# Mutating a minibinder against a carrier domain-containing protein

The target was a carrier domain-containing protein from Elusimicrobiaceae.

Target sequence, possibly a single domain: MQQQTIDEIKTLIAENIDLGGNDVSGFGAEDAIFGDSGLCLDSLDAVELIMLLQKKYGILIENMQQGREVFKTMGTLADYIEKNRKK

Starting binder sequence: SEDEFDEIIDEILKRVENGELNEESIKKLLKRLLEMIMSADKKTRKEYKERFREVVKKLAEQMGEEPVLDMLIAIIQ

The two are predicted to dock like this:
Amino acid sequence: MQQQTIDEIKTLIAENIDLGGNDVSGFGAEDAIFGDSGLCLDSLDAVELIMLLQKKYGILIENMQQGREVFKTMGTLADYIEKNRKK
Amino acid sequence: SEDEFDEIIDEILKRVENGELNEESIKKLLKRLLEMIMSADKKTRKEYKERFREVVKKLAEQMGEEPVLDMLIAIIQ
């Protein structure tokens, strides 16, 4: 269940966010999404991701403080989506 | 249209230069840019995103990064 959601998130990111040639195939639940490790997305990428997640899953992330908690790792994001998705 | 996108970019940059950084008016302009990005075709969207990113960076230099990002998040909600 979580792995299927992780795979969906990876596809969503790869299709919509410029990763500068980086590949999402090796990323799993323990990997950071933002910052200096993992996918290394920046804060503007976070806003774009929030928009994409709202469009795809109907979830709500209201500010950067909440975003930091939800986006801690691929796993925390997947768990949030599983608990909160409207579609 | 590309003309409208350019005009909004220029208006934001003018306000940054003049120090006219009223949150409500900046938010309205940013919302329109995001709407145009979302409705654009794939090629145009890539170009618009890059120009949008540059504008957001300039706004962040004046207003602080987190306030600008929270403004964007509020727009998409």

All structures and binding outcomes here come from scored predictions, not from measurements.

Round 1. The binder mutations p.Phe52Ser/p.Ile73Leu/p.Ile76Leu gave a poorer predicted binder than the starting design, which remained the reference. In binder helix 4, Ile73 had rested against target Ile50, Glu62, Asn63 and Met64, whereas Leu73 kept only Met64. Leu76 added target Val47 to that position's contacts, and Ser52 in helix 3 grazed target Leu44. Leucine branches differently from isoleucine and may have fitted position 73 less well, although its effect was not isolated.

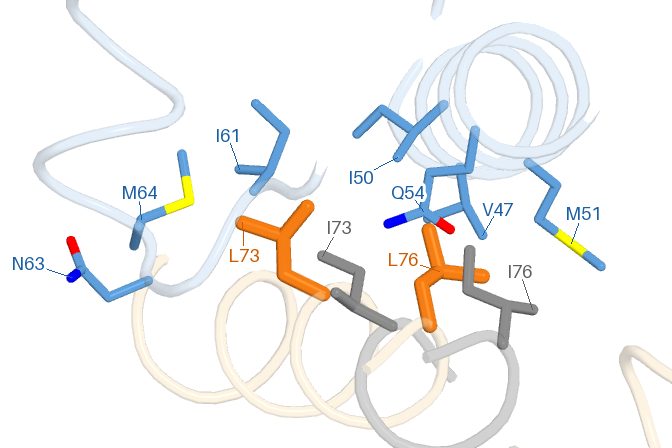
Binder mutations p.Ile73Leu/p.Ile76Leu near target Val47, Ile50, Met51 and Met64, with old side chains gray, new ones orange and target residues blue. These views use one predicted model apiece and draw its polar contacts as dashes; the text follows the consensus of the predictions, so the two can differ.

Round 2. With p.Ile37Phe/p.Arg45Lys, the design was predicted to bind more tightly and became the reference. Neither original residue had touched the target consistently. Now Phe37 in helix 2 lay against target Glu48, while Lys45 in helix 3 formed a salt bridge with the same glutamate. Binder Lys42 also gained a hydrogen bond to the target Ala14 backbone, and binder Lys49 a salt bridge to target Asp45. Better pairing of lysines with this acidic surface plausibly contributed.

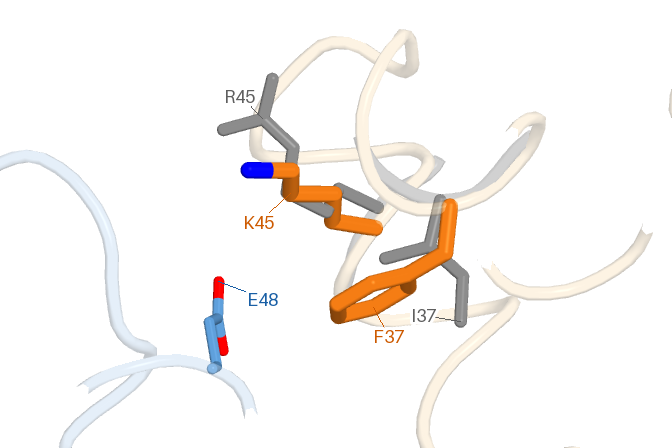
Mutations p.Ile37Phe/p.Arg45Lys beside target Glu48, with the old binder superimposed on the new pose.

Round 3. The combination p.Glu65Asp/p.Leu69Ile/p.Ile73His, all in helix 4, was far inferior by the score and was dropped. The shorter Asp65 lost a hydrogen bond to target Ser43, and Ile69 also left that serine. His73 hydrogen-bonded to the target Ile61 backbone but gave up target Ile50, Glu62 and Met64, while binder Asp70 lost its bond to the Met64 backbone. The new polar contact apparently could not make up for these losses.

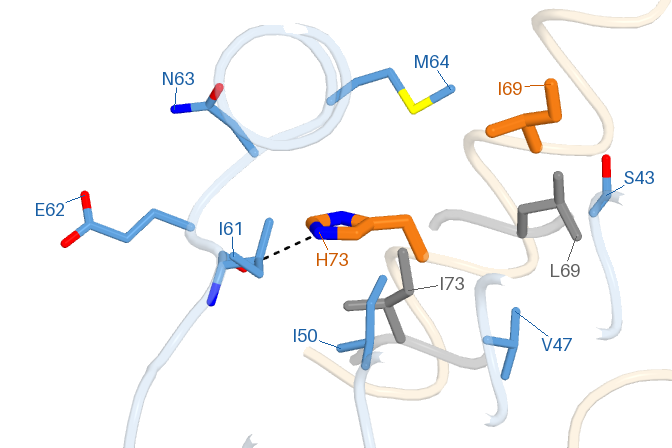
Mutations p.Leu69Ile/p.Ile73His with target Ser43, Ile50, Ile61, Asn63 and Met64.

Round 4. Introducing p.Asn22Pro/p.Arg53His/p.Asp70Asn produced a better predicted binder, and all three mutations were carried forward. In helix 3, Arg53 had formed salt bridges with target Asp42 and Asp45; His53 instead hydrogen-bonded to Asp42 and leaned on target Leu44. Binder Lys49 picked up a salt bridge to Asp42, perhaps compensating for the arginine. Asn70 retained the aspartate's contacts, and the loop residue Pro22 made no lasting ones. No single mutation could be credited.

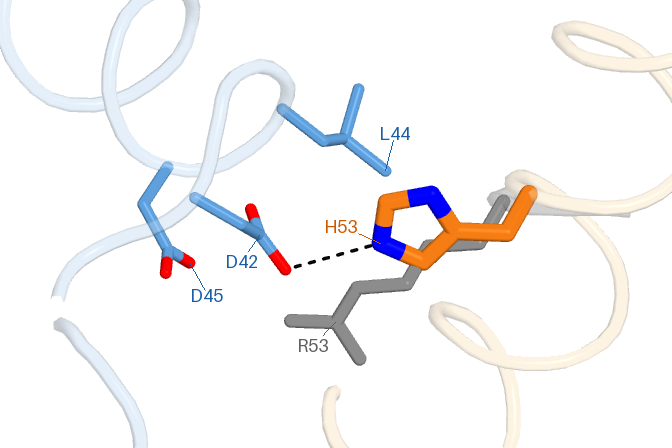
Mutation p.Arg53His among target Asp42, Leu44 and Asp45.

Round 5. The variant p.Leu30Glu/p.His53Leu/p.Leu69Tyr was expected to be a much weaker binder, so the reference stood. It could not be placed reliably on the target, leaving no new contacts to interpret. In the reference, Leu30 in helix 2 lay outside the interface, His53 bonded to target Asp42, and Leu69 touched target Ser43, Val47 and Met64. Any of the mutations, or their combination, could have been responsible.

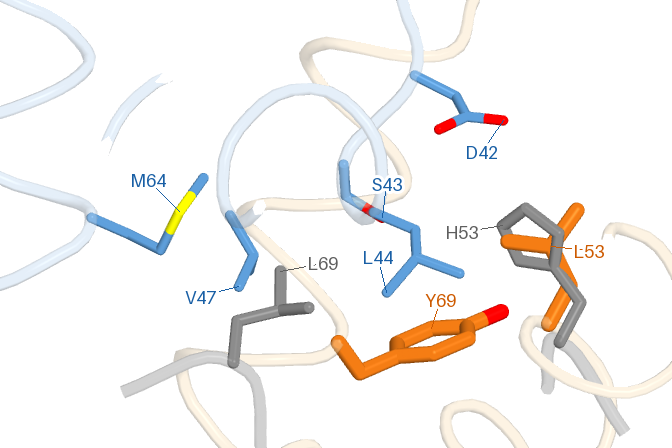
Mutations p.His53Leu/p.Leu69Tyr overlaid on the earlier design's pose, near target Asp42, Ser43, Leu44 and Met64.

Round 6. The pair p.Phe52Arg/p.Leu72Asn was predicted to bind far more weakly and was discarded. Phe52 had lain against target Leu44, but Arg52 only brushed Leu44 and Val47. In helix 4, Asn72 contacted target Val47, which Leu72 had merely skimmed, and binder Lys49 lost its salt bridge to target Asp42. Placing charged or polar groups beside these hydrophobic side chains probably carried a desolvation cost.

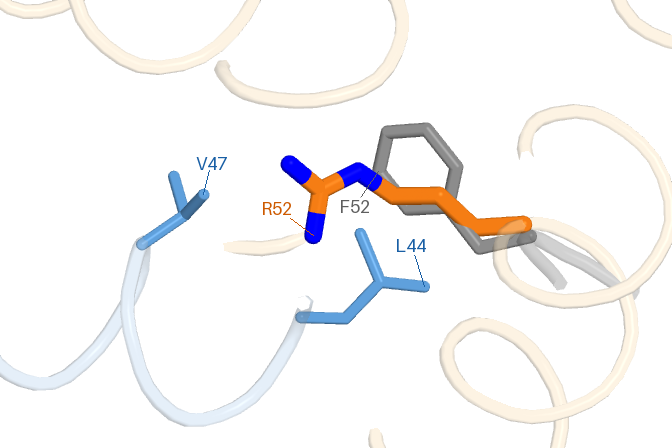
Mutation p.Phe52Arg next to target Leu44 and Val47.

Round 7. After p.Lys49Arg/p.Gln77Glu, the design was inferior by the score, and neither mutation was kept. Arg49 in helix 3 preserved the lysine's salt bridges to target Asp42 and Asp45. At the binder's C terminus, Glu77 still touched target Leu60 but lost the hydrogen bond to the target Ile61 backbone. Unlike glutamine's amide, a carboxylate cannot donate a hydrogen bond, which may explain the decline.

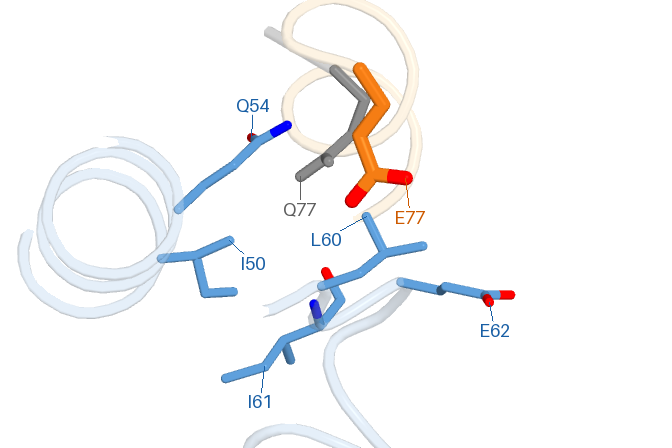
Mutation p.Gln77Glu near target Gln54, Leu60 and Ile61.

Round 8. Mutations p.Lys42Arg/p.Leu72Glu/p.Ile76Trp made a much poorer predicted binder and were set aside. No dependable arrangement of the complex emerged. Previously, Lys42 in helix 3 had bonded to the target Ala14 backbone, Leu72 had sat near target Leu44 and Val47, and Ile76 had touched target Met51. A charge and a bulky ring may have been hard to accommodate along this hydrophobic stretch.

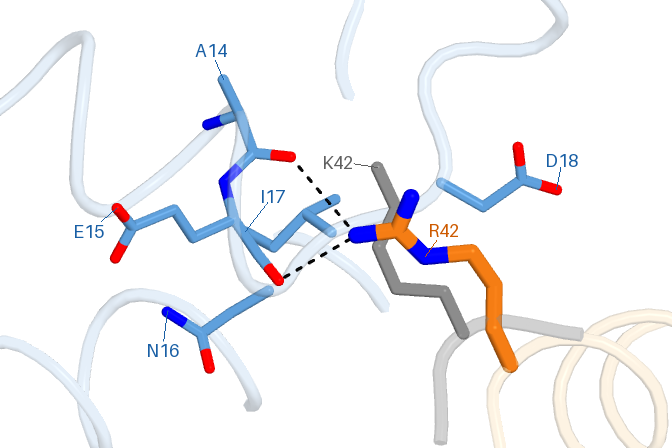
Mutation p.Lys42Arg alongside target Ala14, Glu15 and Asn16.

Round 9. The design carrying p.Lys45Gln/p.Lys46Glu/p.Glu65Arg was expected to be a weaker binder and did not replace the reference. Arg65 reached target Gly35 and formed a salt bridge with target Asp36. In helix 3, however, Gln45 lost the salt bridge to target Glu48, Glu46 lost touch with target Asp18, and Lys49 switched from target Asp42 and Asp45 to Glu48. Reducing this helix's positive charge seemed to outweigh the new contacts.

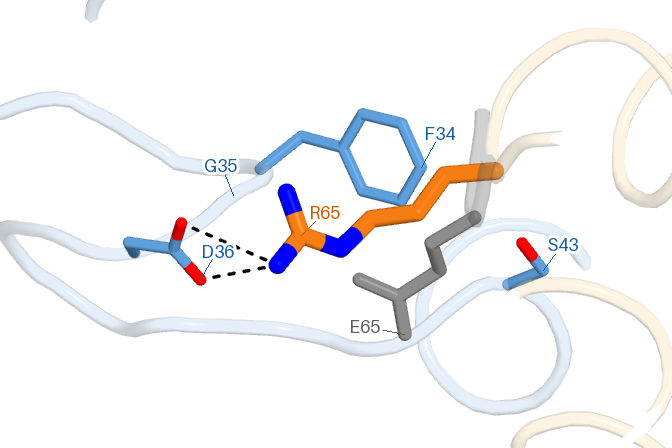
Mutation p.Glu65Arg near target Gly35, Asp36 and Ser43, with the old binder superimposed on the new pose.

Round 10. With p.Leu34Val/p.His53Leu/p.Asn70Asp, predicted binding was essentially unchanged, and the reference was retained. Val34 in helix 2 gained contact with target Met51, while Leu53 stayed against target Leu44 without the histidine's bond to target Asp42. Like asparagine, Asp70 touched target Asn63 and bonded to the target Met64 backbone. The histidine's bond thus appeared dispensable, unless another change offset its loss.

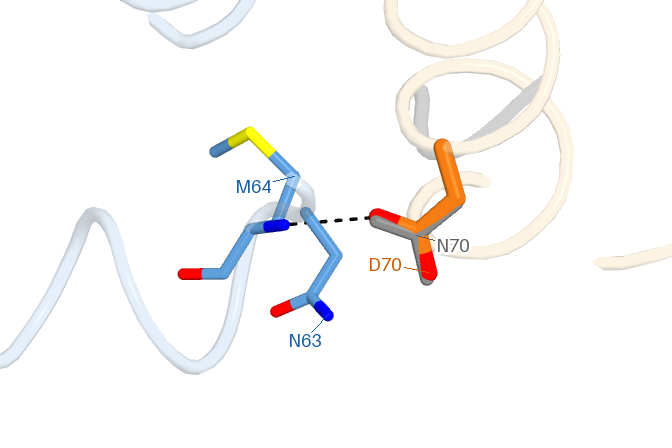
Mutation p.Asn70Asp beside target Asn63 and Met64.

Round 11. The set p.Met38Gln/p.Lys49Glu/p.Glu66Gly was greatly inferior by the score and was not adopted. Its position on the target was uncertain. In the reference, Met38 in helix 2 touched target Met51, Lys49 paired with target Asp42 and Asp45, and Glu66 in helix 4 paired with target Arg68. Charge reversal at 49 could have repelled the aspartates, while glycine removed a salt-bridging side chain and may have loosened its helix.

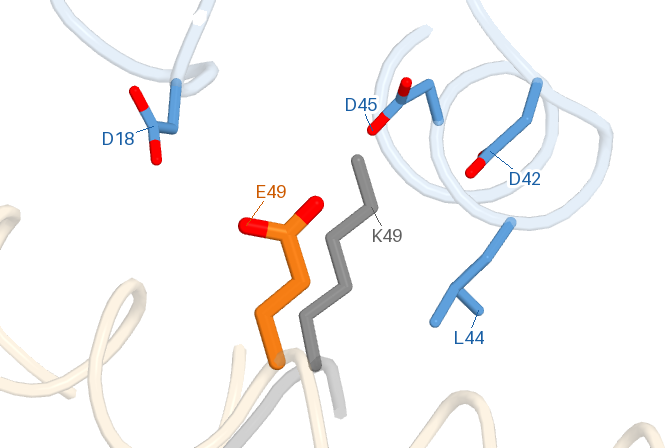
Mutation p.Lys49Glu with target Asp18, Asp42, Leu44 and Asp45.

Round 12. The variant p.Phe52Ile/p.Leu69Tyr was superior by the score and became the reference. Ile52 maintained the contact with target Leu44. Tyr69 kept target Ser43 and Met64 while exchanging Val47 for Leu44, and binder Met38 and Ile76 both gained contact with target Val47. Fuller coverage of this hydrophobic patch may have outweighed the lost bond between binder Glu65 and target Ser43. Tyr69, also present in round 5, was therefore acceptable with different partners.

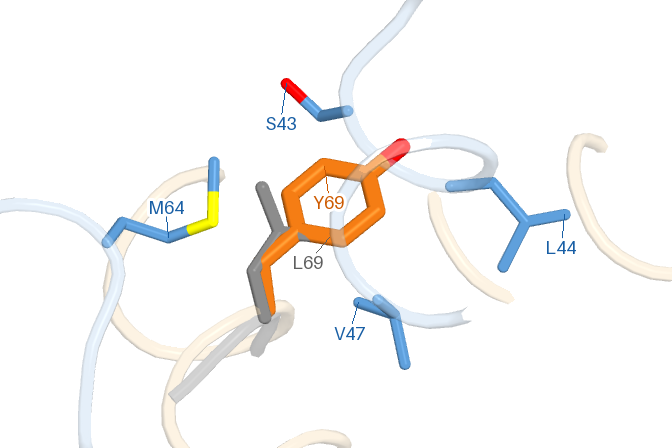
Mutation p.Leu69Tyr among target Ser43, Leu44, Val47 and Met64.

Round 13. Applying p.Lys45Leu/p.Lys46Arg/p.Asn70Leu gave a design predicted to bind much more weakly, which was dropped. The modelled complex was too uncertain to read. Lys45 had engaged target Glu48 and the target Asn16 backbone, Asn70 had bonded to the target Met64 backbone, and Lys46 had only grazed target Asp18. Leucine side chains cannot supply those polar bonds, a plausible reason for the decline.

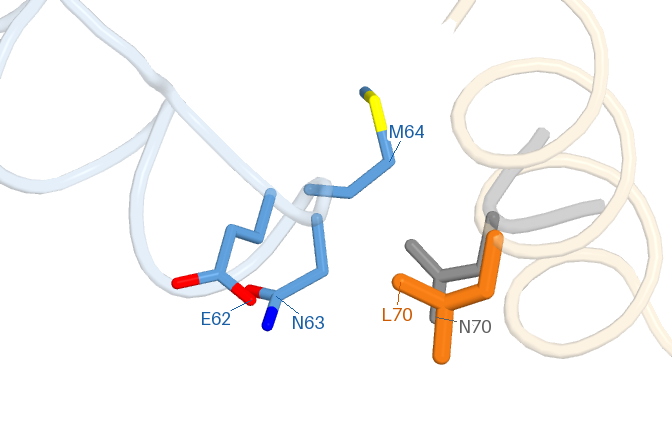
Mutation p.Asn70Leu overlaid on the earlier design's pose, near target Glu62, Asn63 and Met64.

Round 14. Mutations p.Arg32Thr/p.Leu33Val/p.Tyr48Phe left the design about level by the score and were not carried forward. These positions in helices 2 and 3 made no persistent contact with the target before or after, consistent with the neutral result.

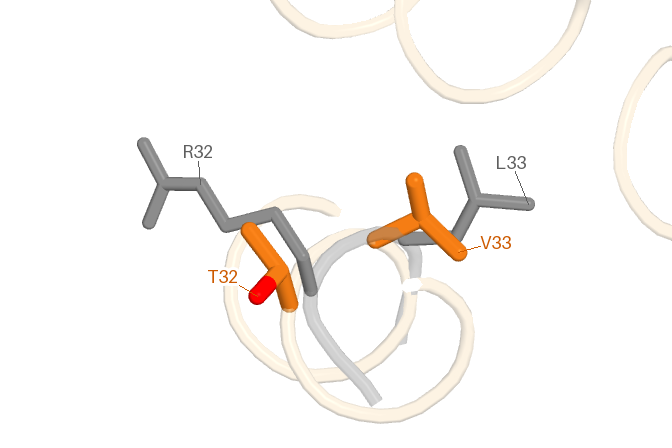
Mutations p.Arg32Thr/p.Leu33Val, with no target residue near enough to be drawn.

Round 15. The pair p.Met38Glu/p.Ile76Val yielded a far poorer predicted binder, leaving the reference in place. Met38 had spanned target Val47, Glu48 and Met51; Glu38 kept only Met51, although it gained a salt bridge to target Lys55. Binder Lys42 and Lys45 lost their bonds to the target. Because Val76 preserved the isoleucine's contacts with target Val47 and Met51, the acid at 38 was the likelier cause.

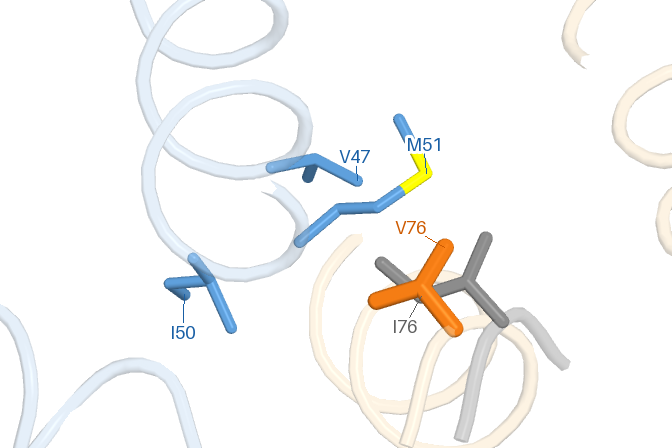
Mutation p.Ile76Val beside target Val47, Ile50 and Met51.

Round 16. With p.Met38Glu/p.Gln62Pro/p.Ile76Val, the design was expected to be a much weaker binder and was discarded. Glu38 still touched target Met51 but lay close to target Glu48, suggesting repulsion where methionine had fitted comfortably. Val76 again kept its contacts. Position 62 stayed off the interface, though proline could have disturbed helix 3.

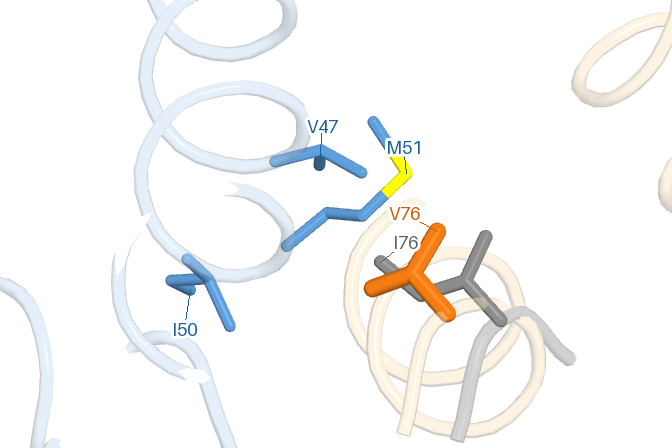
Target Val47, Ile50 and Met51 around binder mutation p.Ile76Val.

Round 17. The combination p.Leu30Glu/p.Ile76Val was predicted to bind about as tightly as the reference, which was kept. Position 30 remained out of contact, and Val76 held target Met51 while losing Val47. This tolerance of valine pointed to Glu38 as the main liability in rounds 15 and 16. Each mutation from round 5 had now been tolerated elsewhere, suggesting that their combination or background had mattered.

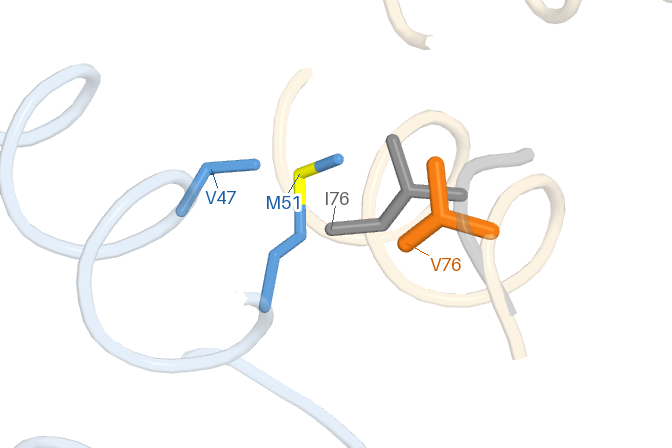
Mutation p.Ile76Val with target Val47 and Met51.

Round 18. The variant p.Met38Glu/p.His53Lys/p.Val55Ile was far inferior by the score and was set aside. Methionine's broad contact shrank to a faint one between Glu38 and target Met51, and binder Lys42 and Lys45 again lost their bonds. Lys53 replaced the hydrogen bond to target Asp42 with a salt bridge, while position 55 in helix 3 stayed off the interface. Glu38 was once more the probable culprit.

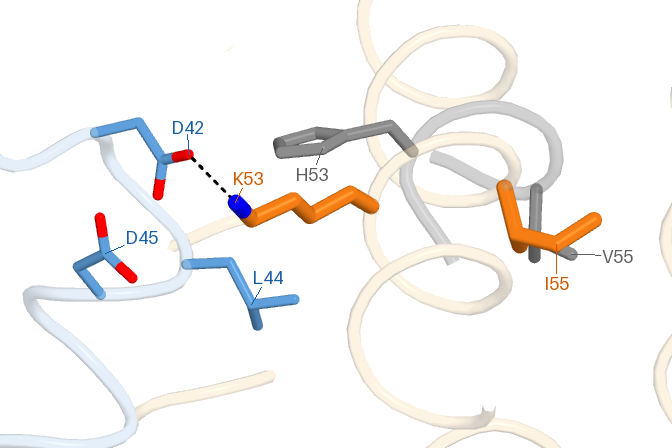
Mutations p.His53Lys/p.Val55Ile with target Asp42, Leu44 and Asp45.

Round 19. Introducing p.Phe37Ile/p.Ile76Glu/p.Gln77Glu made a much poorer predicted binder, and the reference stood. No trustworthy binding geometry was found. Phe37 had rested on target Glu48, Ile76 on target Val47 and Met51, and Gln77 had bonded to the target Ile61 backbone. A carboxylate facing hydrophobic residues at 76 may have compounded the loss suspected for Glu77 in round 7.

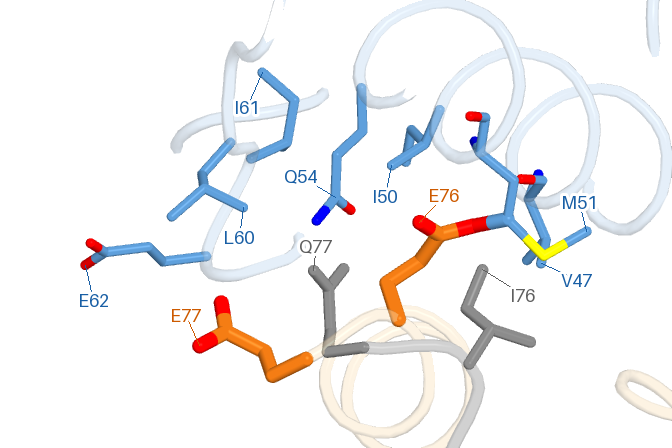
Mutations p.Ile76Glu/p.Gln77Glu near target Val47, Met51, Leu60 and Ile61.

The best design overall came from round 12 and carried p.Asn22Pro/p.Ile37Phe/p.Arg45Lys/p.Phe52Ile/p.Arg53His/p.Leu69Tyr/p.Asp70Asn. It was predicted to bind far more tightly than the start, with a confidently modelled interface.

Final binder sequence: SEDEFDEIIDEILKRVENGELPEESIKKLLKRLLEMFMSADKKTKKEYKERIHEVVKKLAEQMGEEPVYNMLIAIIQ

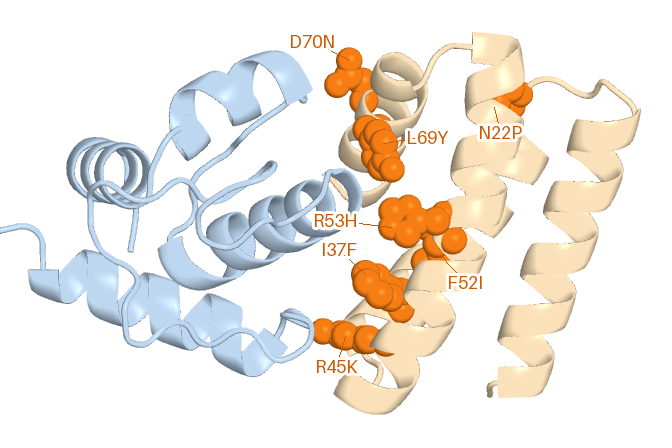
The final complex, with the target pale blue, the binder pale orange and side chains that differ from the start as orange spheres.

The predictions favored uncharged, largely hydrophobic side chains over target Leu44, Val47, Ile50, Met51 and Met64. Binder Met38, Ile52, Tyr69, Leu72, Ile73 and Ile76 supplied them, with valine tolerated at 76. Beside this patch, they favored positive charge on helix 3, with binder Lys45 facing target Glu48 and binder Lys49 facing target Asp42 and Asp45. Binder Phe37 also covered Glu48, and either histidine or leucine at 53 served against target Leu44. Binder Lys42, Asn70 and Gln77 bonded to the target backbone, with aspartate tolerated at 70, while binder Glu66 paired with target Arg68.

Because mutations came in groups, preferences at individual positions remained inferences. On that basis, the predictions favored avoiding acids at binder positions 38, 49, 76 and 77, polar or charged replacements at 52 and 72, leucine or histidine at 73, and the loss of polar bonds at 45 and 70.